# Mutating a nanobody against a Capnocytophaga cupin

Target, a cupin from Capnocytophaga: MMTASMLKDVTYKDDKPNVEVILETEFTKEVRIAFKEGQIMKRHKAPRAIVVQVLEGKINFEVGETIYQLNKGDFITLKATIVHELKALENSVVRLSLSKYETQEIEKSKK

Starting nanobody (both chains are numbered sequentially): EVQLVESGGGLVQAGDSLRLSCTASGRPLSRLLVAWFRQAPGKEREFVSVIQSGVSLIDYADSVRGRFSISADSAKNTVYLQMNSLKPEDTAVYYCAVPRRISLSSIRDPSKYDHWGQGTQVTVSS

The predicted pose of the binder on its target:
């Protein structure tokens, strides 16, 4: 059993969001992203599916041409390789859970 | 700029099925959140269903859950609304719409949507 906290000892950077791996398991990598108000995690994509959850604050989450405004407790999931961007509307703490498994079985068998 | 065109409406009897289509020009629907709304005469527009493929988002109004099914075909740049077990209460003009910016708590609010199709009439006789 491993335990960790996304909300203990949060530190921020002045020039960019502070990205830290908090816990890594056999099936996920659990990443904390701490944003000061106005900071942007610019357009990027993950190699595998992710869950992004706002633990504190408020985030504009852009996918494609739609901006989703996520509040505390809201979460969103993305398939692998979908381009996205995050902008903090206030000081925010975000959990990013990156899957360590491919979803090939689902993509091939159901399409 | 995006243009949305609904099709597939018509006159059917209660219990029948229809499939509506929302086709976009100018921009890929796979990059957009697409919702269906409907408006009966003398009533306000009400939420029916929503889809966004990239974020695994699908939702339905309670009144249609289990009877209606939303899907997308990126190759045809089309979103479908399969309407099964139709009731006279489903009679309305059906619109597809997309927003530019939206919160998760506002997805069902028609005032938060920026682009609308012209609508397609669905009439269900008893």
């Amino acid at each position: 059993m491993m335990t960790a906290s996304m909300l203990k000892d949060v530190t921020y950077k002045d020039d960019k969001p502070n990205v830290e791996v908090i816990l890594e398991t056999e099936f996920t990598k659990e990443v904390r992203i701490a944003f000061k108000e106005g900071q942007i995690m610019k357009r990027h994509k993950a190699p595998r599916a992710i869950v992004v959850q706002v633990l504190e604050g408020k985030i504009n989450f852009e996918v494609g041409e739609t901006i989703y405004q996520l509040n505390k407790g809201d979460f969103i999931t993305l398939k692998a390789t979908i381009v996205h961007e995050l902008k903090a509307l206030e000081n925010s703490v975000v959990r990013l859970s990156l899957s360590k498994y491919e979803t090939q079985e689902i993509e091939k068998s159901k399409k | 700029e995006v243009q949305l065109v609904e099709s597939g409406g018509g006159l059917v009897q209660a219990g029948d099925s229809l499939r509506l289509s929302c086709t976009a020009s100018g921009r890929p629907l796979s990059r957009l959140l697409v919702a269906w709304f409907r408006q009966a005469p003398g009533k306000e527009r009400e939420f029916v269903s929503v889809i966004q493929s990239g974020v695994s988002l699908i939702d339905y109004a309670d009144s249609v859950r289990g009877r209606f099914s939303i899907s997308a075909d990126s190759a045809k740049n089309t979103v479908y609304l399969q309407m099964n077990s139709l009731k006279p209460e489903d009679t309305a003009v059906y619109y597809c719409a997309v927003p530019r910016r939206i919160s998760l708590s506002s997805i069902r609010d028609p005032s938060k949507y920026d682009h609308w199709g012209q609508g397609t009439q669905v009439t269900v006789s008893s």

All structures and binding effects here are computed rather than measured.

## Round 1

Leu32Tyr with Ile58Asp — predicted call: far better than the starting design. In CDR1, Leu32 only grazes target Glu65 and Thr66, whereas Tyr32 packs against Glu65, as binder Arg31 now does too. CDR2 position 58 makes no lasting contact either way, so the broad aromatic ring is the likelier contributor. This variant becomes the template, the design that the next mutations build on.

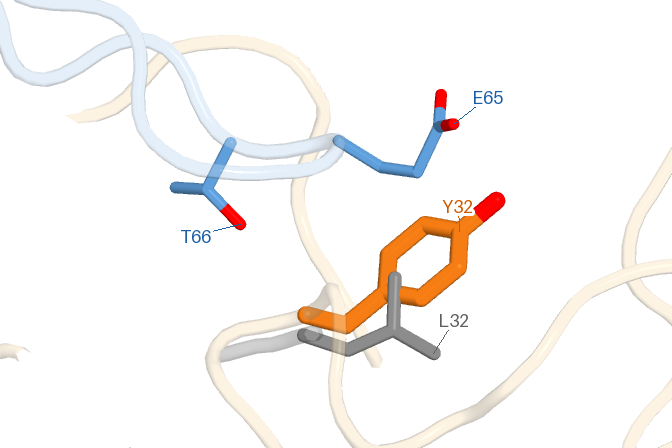
Leu32Tyr, with the old side chain in gray, the new one in orange, and target Glu65 and Thr66 in blue. The close-ups each come from a single predicted structure, whose polar contacts are dashed; the text goes by what most predictions agree on, which may be fewer bonds.

## Round 2

For the Gln52Val/Val55Gln variant, we'd expect binding to be weaker than the template's. In CDR2, Val52 gives up glutamine's hydrogen bond and packing with target Tyr68. Gln55 bonds to the backbone of target Lys79 but keeps only Leu78 from valine's patch of target Val63, Tyr68, Ile76 and Leu78. A polar amide probably suits that greasy surface poorly.

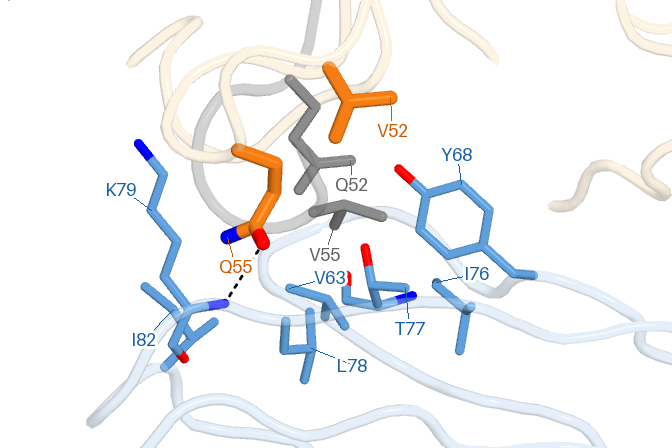
Val55Gln and Gln52Val near target Val63, Tyr68, Ile76, Leu78 and Lys79.

## Round 3

It seems from the prediction that the Arg27Met/Leu33Ile variant binds far less strongly than the template. In the template's CDR1, Arg27 brushes target Glu65 and the Leu33 backbone hydrogen-bonds to target Thr66. The variant cannot be placed reliably, so contacts do not explain the loss.

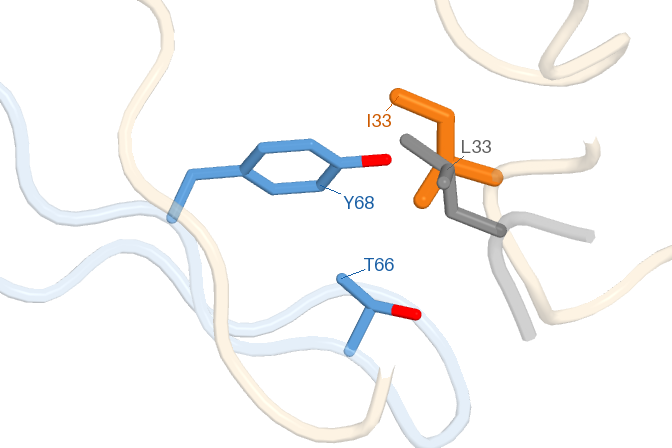
Leu33Ile beside target Thr66 and Tyr68.

## Round 4

With Tyr32Leu and Gln52Arg, predicted affinity falls sharply. These remove the ring lying against target Glu65 and the amide bonded to target Tyr68. No dependable complex emerges, though a cost for losing the binder's tyrosine would agree with round 1.

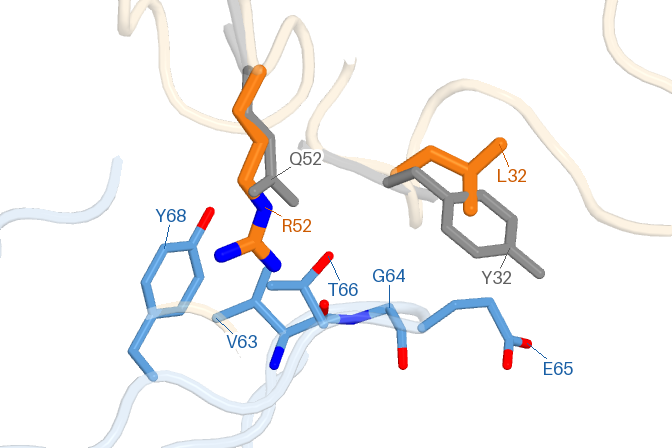
Gln52Arg and Tyr32Leu laid onto the earlier design's pose, near target Glu65 and Tyr68.

## Round 5

Introduced into the binder, Ser53His, Arg100Asn and Ile102Leu give a modelled affinity that is severely compromised. In CDR2, His53 loses serine's backbone hydrogen bond to target Lys79. CDR3 keeps its backbone pairing with target Ile67 and Gln69, but Asn100 drops arginine's packing on Ile67 and its bond to the target Glu65 backbone, while Leu102 leaves target Tyr68. Backbone pairing alone appears insufficient.

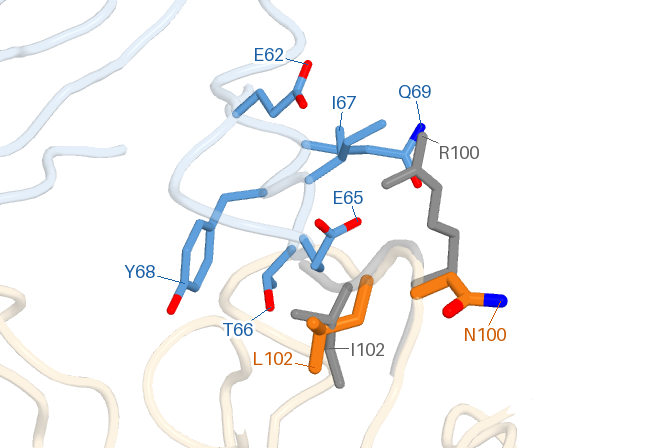
Ile102Leu and Arg100Asn along target Glu65 through Gln69.

## Round 6

Gly54Leu, Arg101Ser and Ile107Leu — predicted call: better. In CDR2, Leu54 trades glycine's backbone bond with target Lys79 for hydrophobic packing on target Val63 and Ile82. In CDR3, Ser101 still rests on target Ile67 and adds a hydrogen bond to target Gln69, while position 107 stays unengaged. Either new interaction could account for the gain, and all three mutations enter the template.

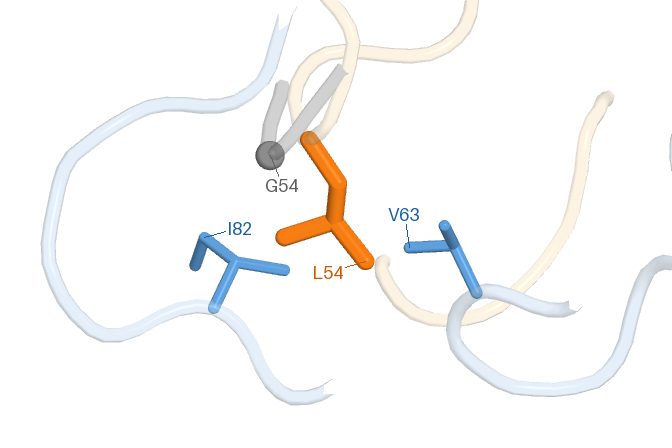
Gly54Leu with target Val63 and Ile82.

## Round 7

For the Arg27Lys/Tyr32Pro/Leu54Trp variant, we'd expect much weaker binding than the template's. Lys27 keeps the charge yet loses the salt bridge to target Glu65. Pro32 sits against target Val63 instead of Glu65, and binder Arg31 loses its backbone bond to Glu65, suggesting that proline reshapes CDR1. Trp54, perhaps too bulky, fails to reproduce leucine's packing on target Val63 and Ile82.

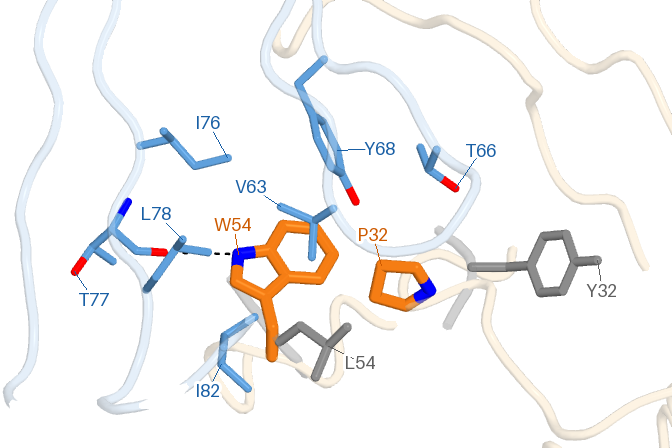
Leu54Trp and Tyr32Pro near target Val63, Tyr68, Leu78 and Ile82.

## Round 8

The Tyr32Trp/Gln52Arg/Pro99Gly variant seems, as modelled, to bind far less strongly than the template. Beforehand, Tyr32 leans on target Glu65, Gln52 skims target Tyr68, and Pro99 in CDR3 skims target Glu65 and Thr66. The variant has no trustworthy placement, leaving the cause open. Arg52 is a suspect shared with round 4, but both rounds also replace Tyr32.

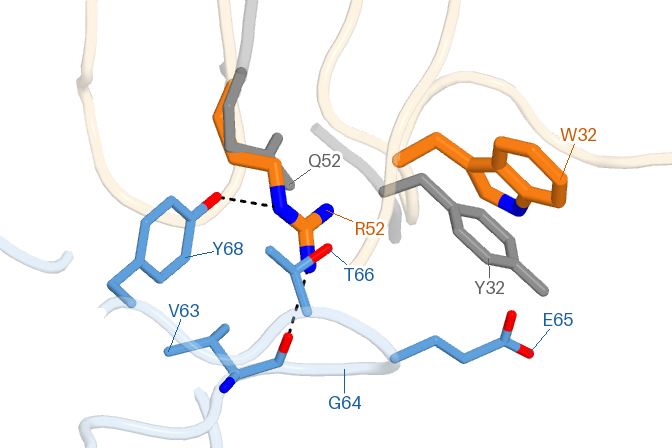
Gln52Arg and Tyr32Trp near target Glu65, Thr66 and Tyr68.

## Round 9

With Arg31Asp and Ile102Gly, computed affinity falls steeply. In the template, CDR1's Arg31 forms a salt bridge with target Glu65, and Ile102 pairs with the backbone of target Ile67 and Gln69. The new arrangement is uncertain, but aspartate plausibly repels Glu65, and flexible glycine may loosen the pairing.

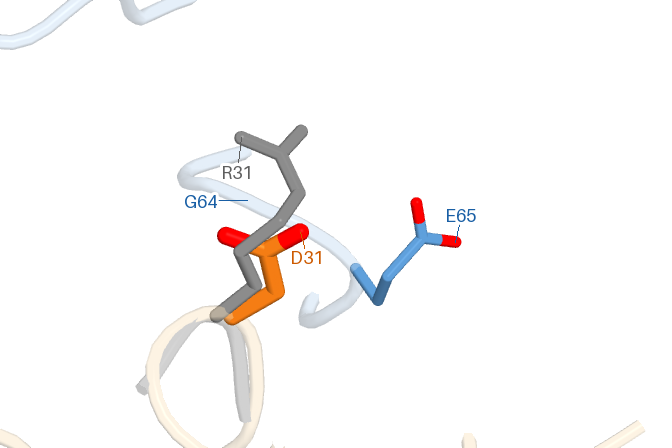
Arg31Asp beside target Gly64 and Glu65.

## Round 10

Introduced together, Val55Ile, Arg100Gly and Ser111Leu give a predicted affinity that is roughly conserved. Ile55 keeps hydrophobic contact with target Ile76 and Leu78, exchanging target Val63 for Tyr68. Gly100 loses arginine's side-chain contacts, including a salt bridge to target Glu62, but retains the backbone bond to target Ile67, which may matter more. CDR3 position 111 remains off the interface, and the template is unchanged.

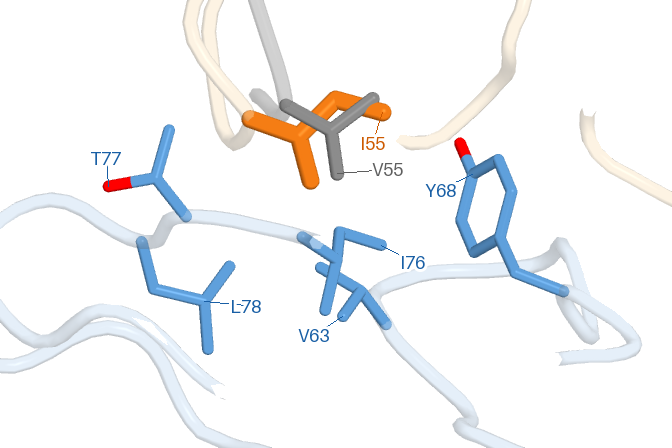
Val55Ile among target Val63, Tyr68, Ile76 and Leu78.

## Round 11

Gln52Trp, Leu54Tyr and Arg100Trp — predicted call: far worse. Trp52 gains packing on target Val63, Thr66 and Tyr68, and Tyr54 adds target Gly64, while Trp100 keeps only the backbone bond to target Ile67. Elsewhere, binder Leu104 lifts off target Leu70 and Asp74, and binder Arg27 stops packing on target Glu65. The large rings may gain local contact by displacing the rest of the nanobody.

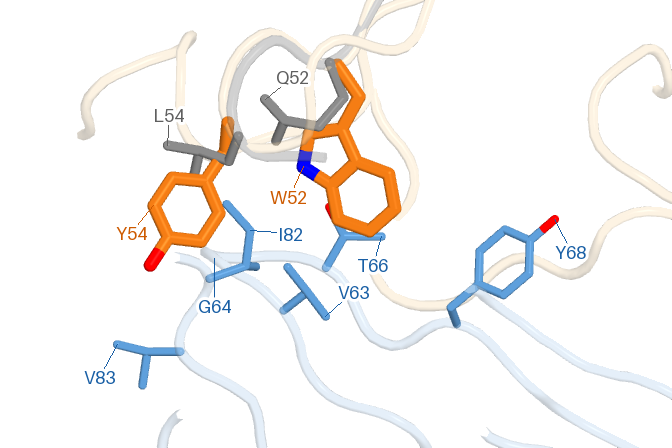
Leu54Tyr and Gln52Trp near target Val63, Tyr68 and Ile82, with the old binder laid onto the new pose.

## Round 12

For the Gln52Asp/Ser56Ala/Asp58Ile variant, we'd expect stronger binding than the template's. Asp52 turns a glancing contact with target Tyr68 into a hydrogen bond, and binder Leu104 gains packing on that ring. A short carboxylate is a good acceptor for a tyrosine hydroxyl, and seems the likeliest contributor, since Ala56 only grazes target Thr77 and the restored Ile58 has no stable partner. All three CDR2 mutations carry forward.

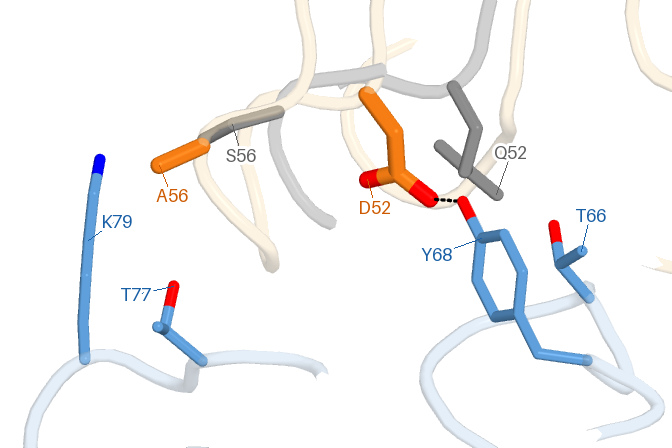
Gln52Asp and Ser56Ala with target Thr66, Tyr68, Thr77 and Lys79.

## Round 13

It seems that the Tyr32Arg/Asp52Gln/Leu54Gly variant has far weaker predicted binding than the template. Arg32 hardly engages target Glu65 despite their opposite charges, Gly54 gives up packing on target Val63 and Ile82, and binder Val55 shifts from target Tyr68 and Ile76 to Val63. Gln52 still hydrogen-bonds to target Tyr68, so lost packing is the more plausible cause.

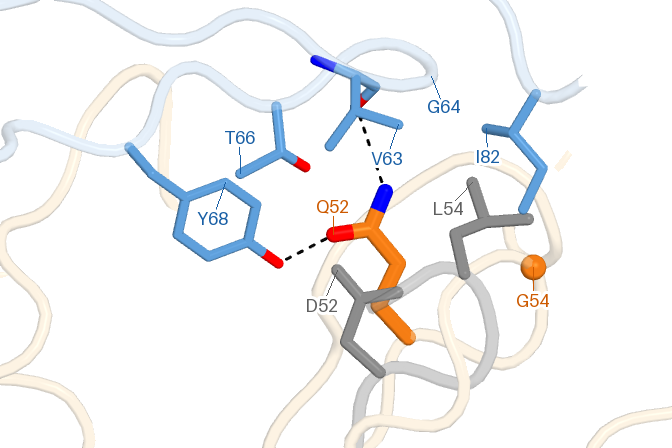
Asp52Gln and Leu54Gly near target Val63, Tyr68 and Ile82.

## Round 14

With Asp52Gln, Ser53Trp and Ser101Arg, the binder's expected affinity falls. Trp53 gains packing on target Lys79, but Gln52 loses the hydrogen bond to target Tyr68, and Arg101 lies against target Gln69 without serine's bond. Binder Val55 and Leu104 also leave Tyr68, and the added bulk apparently does not compensate.

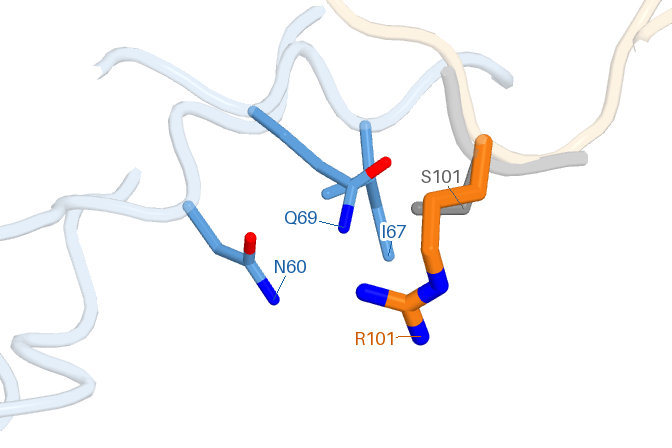
Ser101Arg beside target Asn60, Ile67 and Gln69.

## Round 15

Introduced into the template, Leu57Glu, Arg100Asn and Ile102Asn leave computed affinity badly compromised. CDR2's Leu57 has only marginal contact with target Tyr68, while Arg100 and Ile102 pair with the target strand and Ile102 packs against Tyr68. The variant's position is unresolved, but since round 10 tolerates glycine at binder position 100, losing the hydrophobic Ile102 is a reasonable suspect.

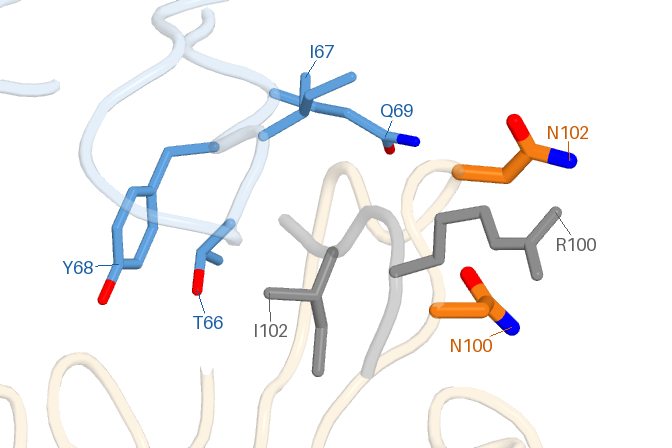
Ile102Asn and Arg100Asn laid onto the earlier design's pose, along target Thr66 through Gln69.

## Round 16

Tyr32Arg, Ser101Met and Leu104His — predicted call: worse. Arg32 does pack against target Glu65 here, but binder Arg31 loses its salt bridge to that residue. Met101 replaces the hydrogen bond to target Gln69 with packing. In CDR3, His104 abandons target Tyr68, Leu70 and Asp74, perhaps being too polar for leucine's site.

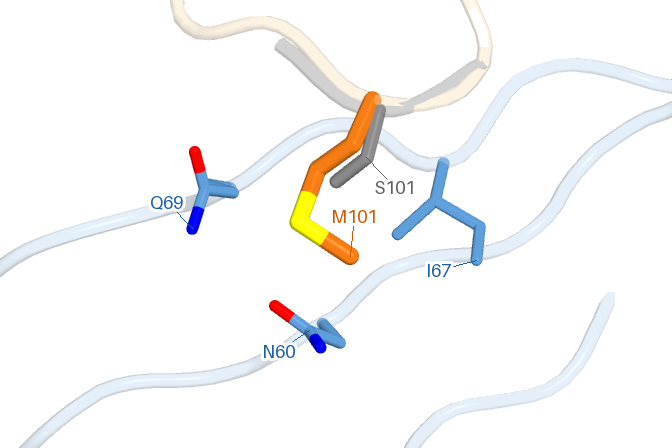
Ser101Met beside target Asn60, Ile67 and Gln69.

## What the predictions favor

The best design is the template from round 12, predicted to bind far better than the start. It carries Leu32Tyr, Gln52Asp, Gly54Leu, Ser56Ala, Arg101Ser and Ile107Leu.

Final sequence: EVQLVESGGGLVQAGDSLRLSCTASGRPLSRYLVAWFRQAPGKEREFVSVIDSLVALIDYADSVRGRFSISADSAKNTVYLQMNSLKPEDTAVYYCAVPRSISLSSLRDPSKYDHWGQGTQVTVSS

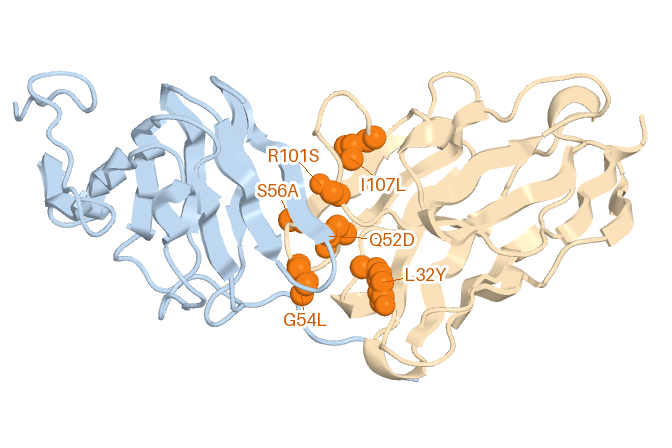
The final complex, with the target pale blue, the binder pale orange and side chains that differ from the start as orange spheres.

The predictions favor a binder that pairs with the target strand at Ile67 to Gln69, surrounds target Tyr68 and holds target Glu65. No mutation is tested alone, so individual preferences remain inferences.

In CDR1, they favor arginines at 27 and 31 for salt bridges to target Glu65, with Tyr32 packed alongside. CDR2 does best with Asp52 as a hydrogen-bond acceptor for target Tyr68, leucine at 54 against target Val63 and Ile82, and valine or isoleucine at 55 against target Tyr68 and Ile76. In CDR3, the backbones of 100 and 102 supply the pairing, supported by a small polar Ser101 for target Gln69 and hydrophobic Ile102 and Leu104 around target Tyr68.

The changes to avoid, all found in variants predicted to bind worse, are an acid at binder position 31, replacement of Tyr32, arginine or tryptophan at 52, large aromatics at 54, and polar side chains at 55, 102 or 104.